# Fitting a minibinder to a Deinococcus monooxygenase

How does a small helical protein hold on to a surface that mixes acidic side chains and polar amides with a few nonpolar patches? Charged and polar groups give up water when they are covered, so they generally need partners in return, while nonpolar patches need a close fit. That is the problem posed by our site on an antibiotic biosynthesis monooxygenase from Deinococcus. Everything we say about structure and binding here comes from computation, not measurement.

Here is the target: MILSHGTLTFPAAPLDTARSMMRDLAAQTRTEPGCLLYQVSENLETPGGFIISEQWESMDAMQVHLNQPEVGELVEKVKGMGVNDLSITAWSAGEATKIM

And here is our starting binder, 91 residues long: MGELKKLVREFIREIREAAREIREKAKKAEGEEAKEIIKKLERYRKSIEKNVSYVSRRVDSLNEEDERSARKILRYLKSRLRGILRALEAQ

Predicted complex (target, then binder):
């Protein structure tokens, strides 16, 4: 199991395009092999900030996703919108324990 | 394991055949819109090749569960290649 945390900030308003793009990315990514979870949220404490929460069956599945041309195209587009802080970190997770 | 290696080799051959088809279509393309679409299809084919090469390098170190995951990934990549070839025919 792979867990991933990503952050990026769109510096300019309005955020309608950013929301649409991130929503579409999440919907498409959920159809890919090995994607268990793909959620995009807005950061309450950072205007224009987005948080990406992901779960993948394997690092291989995540790497295949990252190599998809649509992902590279999105990364270039968000840079063109002024994003310069895109950061994604992944961890190999052990057995999950439900707390609540 | 030997079956997964065989699948990868066969798919690499399919990807190379698609490259030849894209090159032949690019030679006959008329108009900038068609040329741009065909260039995009070649970028997408190259991405599939990159991913299959990645899987190929991993094949000898996969456990049973990872082999099942790799087979799902290969089926997905084959579906994408078929989509590329259909889009190419429309040009």
């Amino acid at each position: 199991m792979i867990l991933s945390h990503g952050t990026l900030t769109f510096p300019a308003a309005p955020l309608d395009t950013a929301r649409s793009m991130m929503r579409d990315l999440a919907a498409q990514t959920r159809t890919e092999p090995g994607c268990l979870l793909y959620q995009v949220s807005e950061n309450l404490e950072t205007p224009g900030g987005f948080i990406i929460s992901e779960q993948w069956e394997s690092m291989d599945a995540m790497q295949v996703h990252l190599n998809q041309p649509e992902v590279g195209e999105l990364v270039e587009k968000v840079k063109g919108m002024g994003v310069n802080d895109l950061s994604i970190t992944a961890w190999s997770a052990g057995e999950a324990t439900k707390i609540m | 394991m030997g079956e997964l290696k065989k699948l990868v080799r066969e798919f690499i051959r399919e990807i190379r055949e698609a490259a030849r088809e894209i090159r032949e279509k690019a030679k006959k393309a008329e108009g900038e819109e068609a040329k741009e679409i065909i260039k995009k299809l070649e970028r997408y084919r190259k991405s599939i090749e990159k991913n299959v090469s990645y899987v190929s390098r991993r094949v000898d170190s996969l456990n049973e569960e990872d082999e099942r995951s790799a087979r799902k990934i290969l089926r997905y990549l084959k579906s994408r290649l078929r989509g590329i070839l259909r889009a190419l025919e429309a040009q």

The binder faces the target with its second and third helices. Each candidate carries edits to the template, meaning the best design so far, and is compared with it.

## 1. K40H and Y76K

The K40H/Y76K variant, set against the template, is predicted to be a much weaker binder. No reliable bound arrangement emerges. Binder K40 has no steady contact to lose, whereas Y76 rests on target P33. Trading that ring for a charged chain is the likelier culprit, though the edits are not separated.

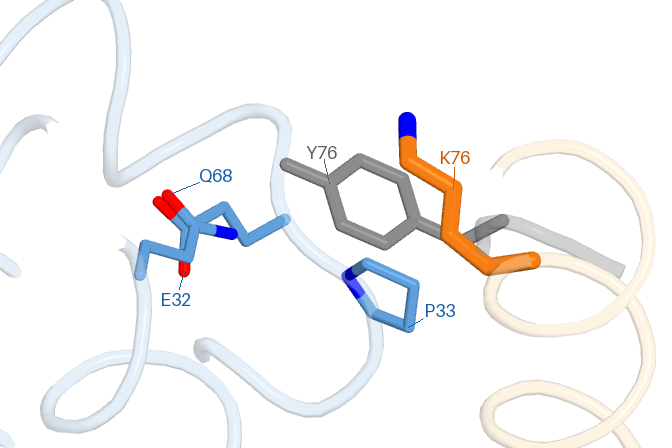
Y76K near target E32, P33 and Q68, with the old side chain gray, the new one orange and target residues blue. Each close-up shows one of several predicted models, with close polar atoms joined by dashes; the text follows the consensus of the predictions, so the two can differ.

## 2. L77Q

Swapping in L77Q is expected to leave the binder far weaker, with no dependable placement on the target. The leucine, on helix 3, only grazes target V64 and Q68. Such light contact hardly explains the loss; perhaps a polar amide disturbs the nonpolar packing that supports the binding face.

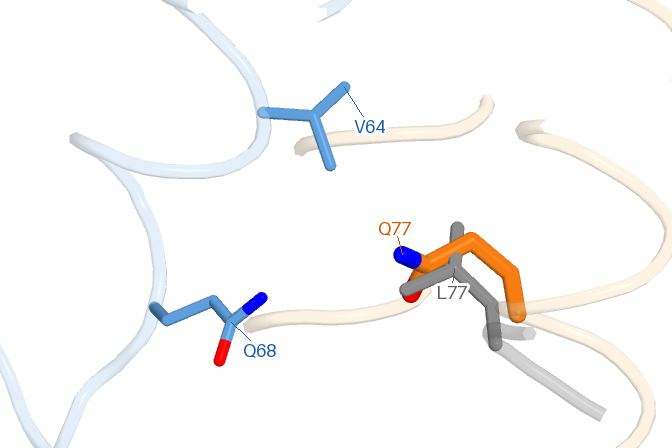
L77Q beside target V64 and Q68.

## 3. S47R and I73R

Next is the binder carrying S47R and I73R, which in the prediction badly underperforms the template. Its position on the target becomes uncertain. Binder S47 hydrogen-bonds to the backbone of target N67 and touches P69, while I73 nestles among target P33, D60, A61 and V64. A long, charged arginine could be awkward in either spot.

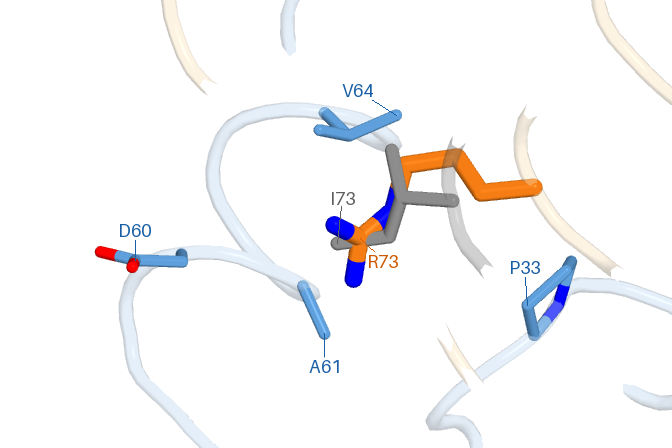
I73R among target P33, D60, A61 and V64.

## 4. K72R and Y76W

Once K72R and Y76W are made, the predicted interaction is strengthened. Binder R72 keeps the lysine's salt bridge to target E57. Where tyrosine meets only target P33, tryptophan also reaches E32 and Q68, although binder I73 slips off target A61. The broader ring plausibly helps, but the credit belongs to the pair, and both enter the template.

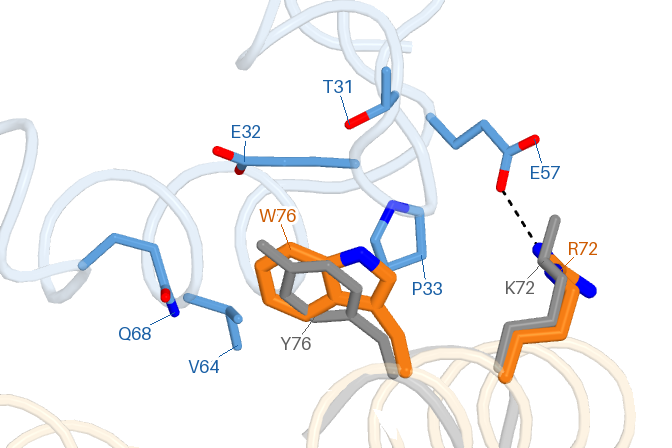
Y76W and K72R with target T31, E32, P33, E57, V64 and Q68.

## 5. Y44M

Against this new template, the Y44M variant is computed to be a weaker binder. The tyrosine, on helix 2, lies across target P69, E70 and E73 and hydrogen-bonds to E73. Methionine merely brushes P69, and binder R43 loses its salt bridge to target E73. Gains along helix 3 apparently cannot compensate, so Y44 stays.

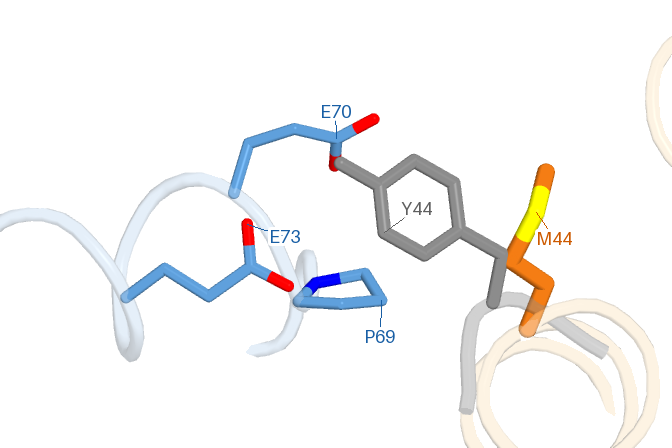
Y44M near target P69, E70 and E73.

## 6. S47A and S56R

Swapping in S47A and S56R gives a stronger predicted binder. Alanine keeps the contact with target P69 and gives up the hydrogen bond to the N67 backbone, so that bond seems dispensable. Binder position 56 has no steady target contact before or after. Alanine's liking for helices may contribute, but we cannot apportion the gain. We carry both forward.

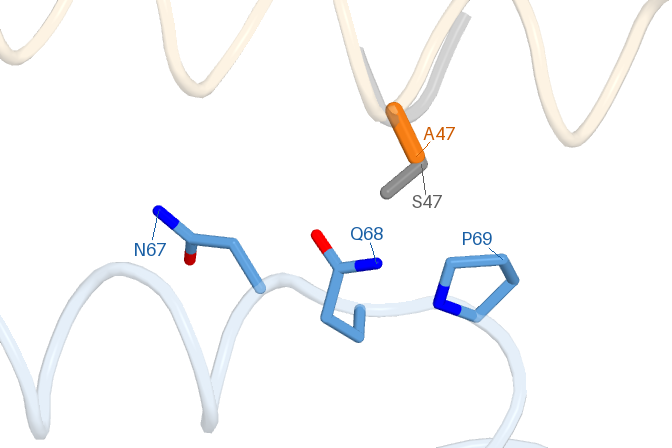
S47A beside target N67, Q68 and P69.

## 7. R80F

Here is the binder carrying R80F, which falls far short of the template in predicted binding. The arginine, on helix 3, forms a salt bridge with target E70; phenylalanine only skims Q68. Hydrogen bonds from binder Y44 to target E73 and from binder N51 to the target V64 backbone also disappear. A rigid, uncharged ring seems ill suited to this polar corner.

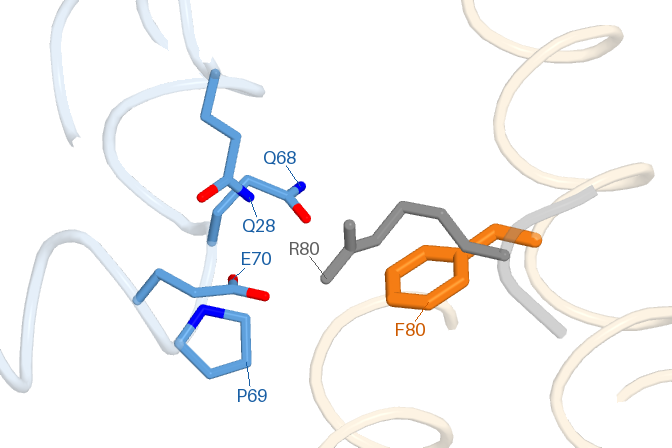
R80F with target Q28, Q68, P69 and E70.

## 8. Y44D and K50R

With Y44D and K50R in place, the modelled interaction is undermined. Aspartate gives up the tyrosine's contacts and puts a negative charge near target E70. Binder R50 hydrogen-bonds to the backbone of target N67, a residue the lysine simply leans against. Repulsion and the missing ring probably outweigh that gain, and we keep neither edit.

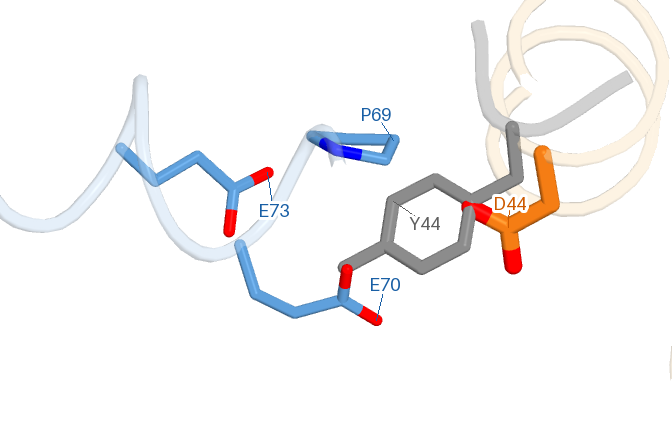
Y44D near target P69, E70 and E73.

## 9. L62M

The L62M variant, set against the template, is predicted to be a stronger binder. This position lies in the binder loop between helices 2 and 3, and both leucine and methionine make only glancing contact with target D60. The contacts don't explain the gain. M62 joins the template.

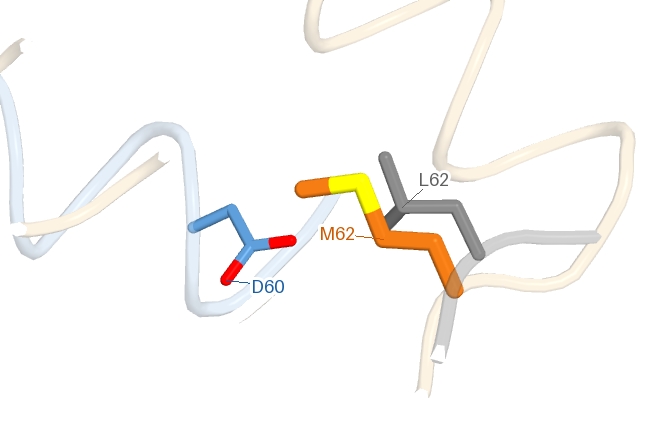
L62M near target D60.

## 10. N51Y and W76M

Swapping in N51Y and W76M is expected to weaken binding severely, and no trustworthy complex results. Binder N51 fits against target V64 and N67, hydrogen-bonding to the V64 backbone and to N67. Tyrosine may be too bulky there, while methionine gives up the broad ring covering target E32, P33 and Q68. Either could be responsible.

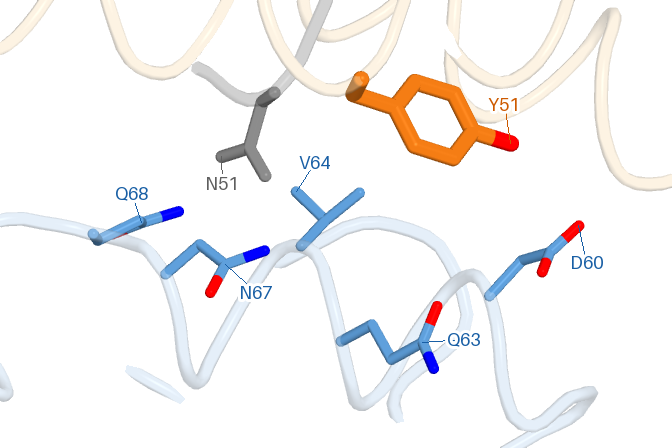
N51Y with target D60, Q63, V64, N67 and Q68.

## 11. N51T and R80Y

Now take the binder carrying N51T and R80Y, which trails the template by a wide margin in predicted binding. It finds no convincing placement. Threonine puts a branched side chain where asparagine bonds to target V64 and N67. Tyrosine replaces an arginine that engages target Q68 and E70, echoing the phenylalanine result, so we cannot blame threonine alone.

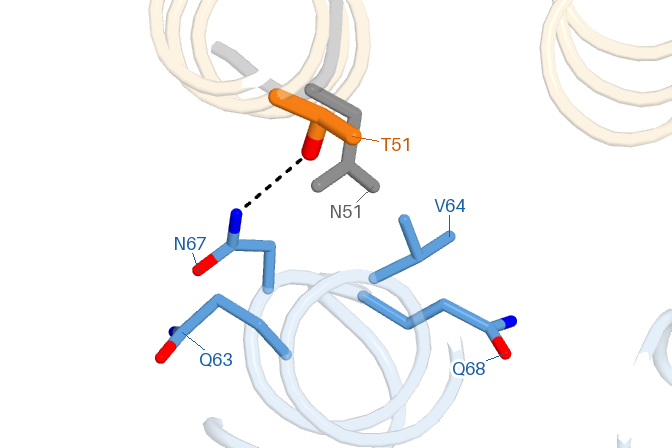
N51T beside target Q63, V64, N67 and Q68.

## 12. N51D and R58Q

Once N51D and R58Q are made, the computed interaction is badly undermined, leaving the binding geometry unresolved. Aspartate has asparagine's shape but cannot donate a hydrogen bond to the target V64 backbone. Glutamine cannot reproduce the salt bridge from binder R58 to target D60. Together they also make the binder more negative, which probably suits this acidic site poorly.

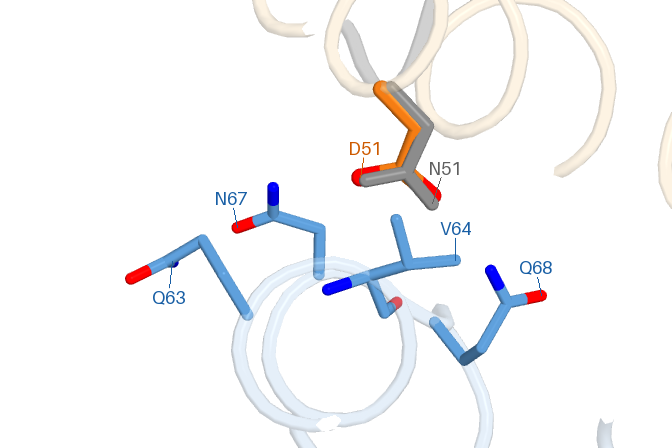
N51D, laid onto the earlier design's pose, with target Q63, V64, N67 and Q68.

## 13. N51L and I73K

The N51L/I73K variant is predicted to be a much weaker binder than the template, and it cannot be placed reliably. Leucine has no polar group to offer target N67, and lysine brings charge to the spot where isoleucine meets target P33 and V64. Both look mismatched, though we see only their joint effect.

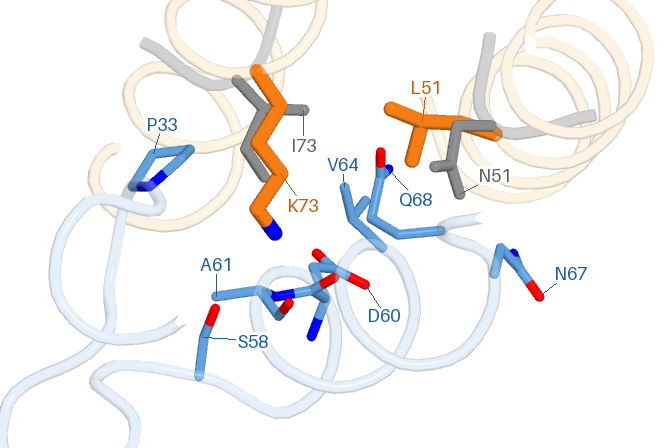
I73K and N51L, laid onto the earlier design's pose, with target P33, S58, D60, A61, V64, N67 and Q68.

## 14. Y44N

Swapping in Y44N leaves the binder weaker in the prediction. Asparagine scarcely reaches target P69 and loses the tyrosine's hold on E70 and E73. Taken with methionine and aspartate, this suggests that the position needs tyrosine's combination of a flat ring and a far-reaching hydroxyl.

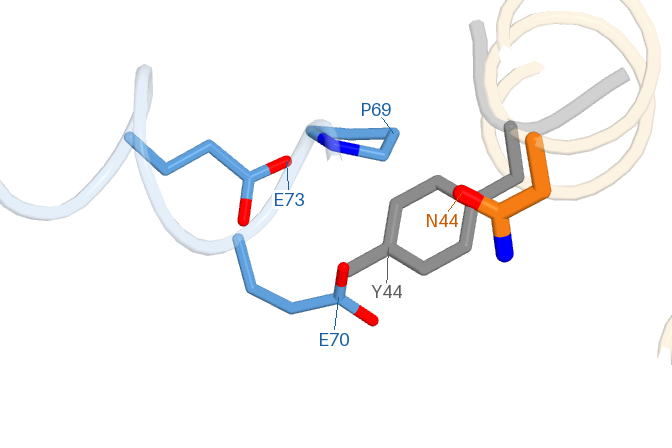
Y44N near target P69, E70 and E73.

## 15. N51S and R80K

This binder, carrying N51S and R80K, roughly matches the template in predicted binding. Serine still touches target V64 and hydrogen-bonds to N67, but loses the backbone bond. Lysine only grazes target Q68, without the E70 salt bridge, and binder Y44 loses its bond to target E73.

Binder S69 gains a hydrogen bond to target S58 and binder I73 regains target A61, which may compensate. Keeping position 51 small and polar, and position 80 positive, may matter more than any single bond. The template is unchanged.

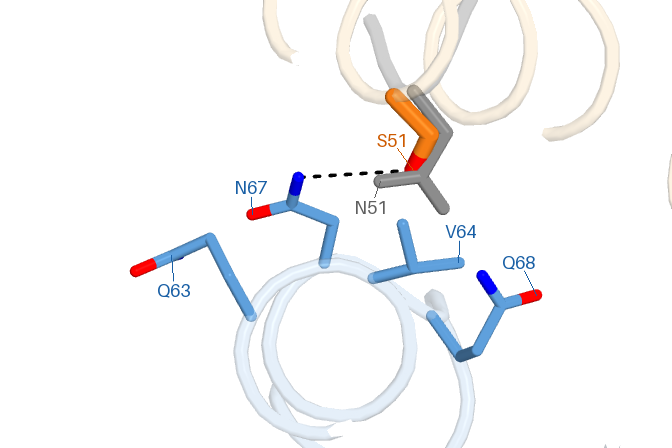
N51S beside target Q63, V64, N67 and Q68.

## 16. D66N

Once D66N is made, the predicted interaction is weakened. Binder D66 sits near the like charge of target D60, and asparagine removes that pairing without making a steady contact. We might expect relief, so the contacts offer no explanation. Possibly the aspartate stabilizes the start of helix 3, and it stays.

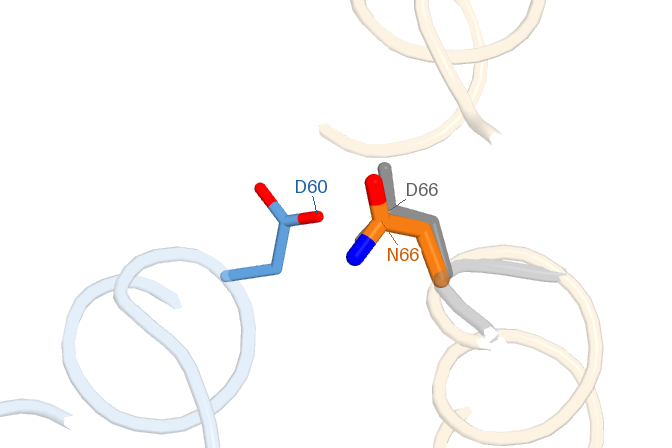
D66N near target D60.

## 17. A47R and L77M

The A47R/L77M variant, compared with the template, is computed to be a far weaker binder. Arginine still meets target P69, as alanine does, and the faint contact of binder position 77 shifts from target Q68 to V64. Those changes hardly account for the loss, although both positions also figure in earlier large setbacks. Neither edit is kept.

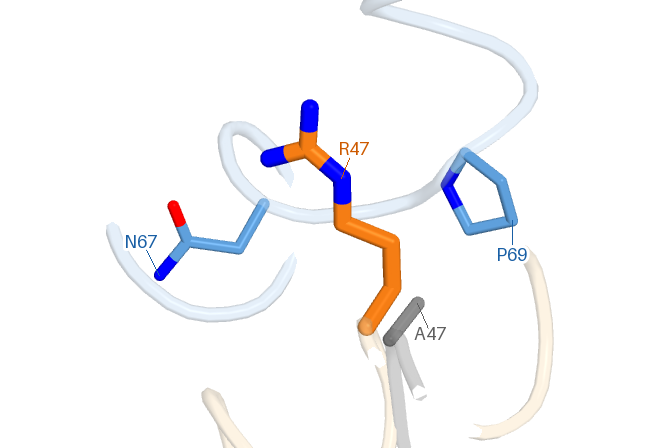
A47R beside target N67 and P69.

## What this target asks of a binder

The best design is candidate 9, which carries S47A, S56R, L62M, K72R and Y76W. Its interface is modelled with confidence, and it is predicted to bind far better than the starting design.

Its sequence is: MGELKKLVREFIREIREAAREIREKAKKAEGEEAKEIIKKLERYRKAIEKNVSYVRRRVDSMNEEDERSARRILRWLKSRLRGILRALEAQ

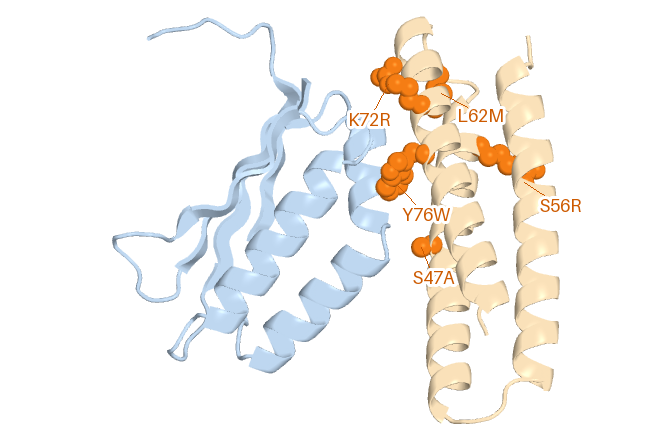
The final complex, with the target pale blue, the binder pale orange and side chains that differ from the start as orange spheres.

The predictions favor nonpolar cover for the target's prolines and valine: binder I73 against target P33 and V64, the broad W76 ring over P33, a small A47 against P69, and Y44 lying across P69 and E70 while bonding to E73. At binder position 51 they favor a small, neutral hydrogen-bonding side chain facing target N67, either asparagine or, at least alongside K80, serine.

Around these, the favored design answers the target's acids with arginines: binder R43 with target E73, R58 with D60, R72 with E57 and R80 with E70. Binder Y54 also bonds to target D60, though it is never varied here. L77, M62 and D66 are worth keeping for reasons their contacts don't reveal.

The predictions argue against replacing Y44, putting a ring at position 80, or making position 77 polar. More tentatively, because these edits come in pairs, they disfavor arginine at 47, positive charge at 73, loss of the ring at 76, and bulky, branched or acidic side chains at 51.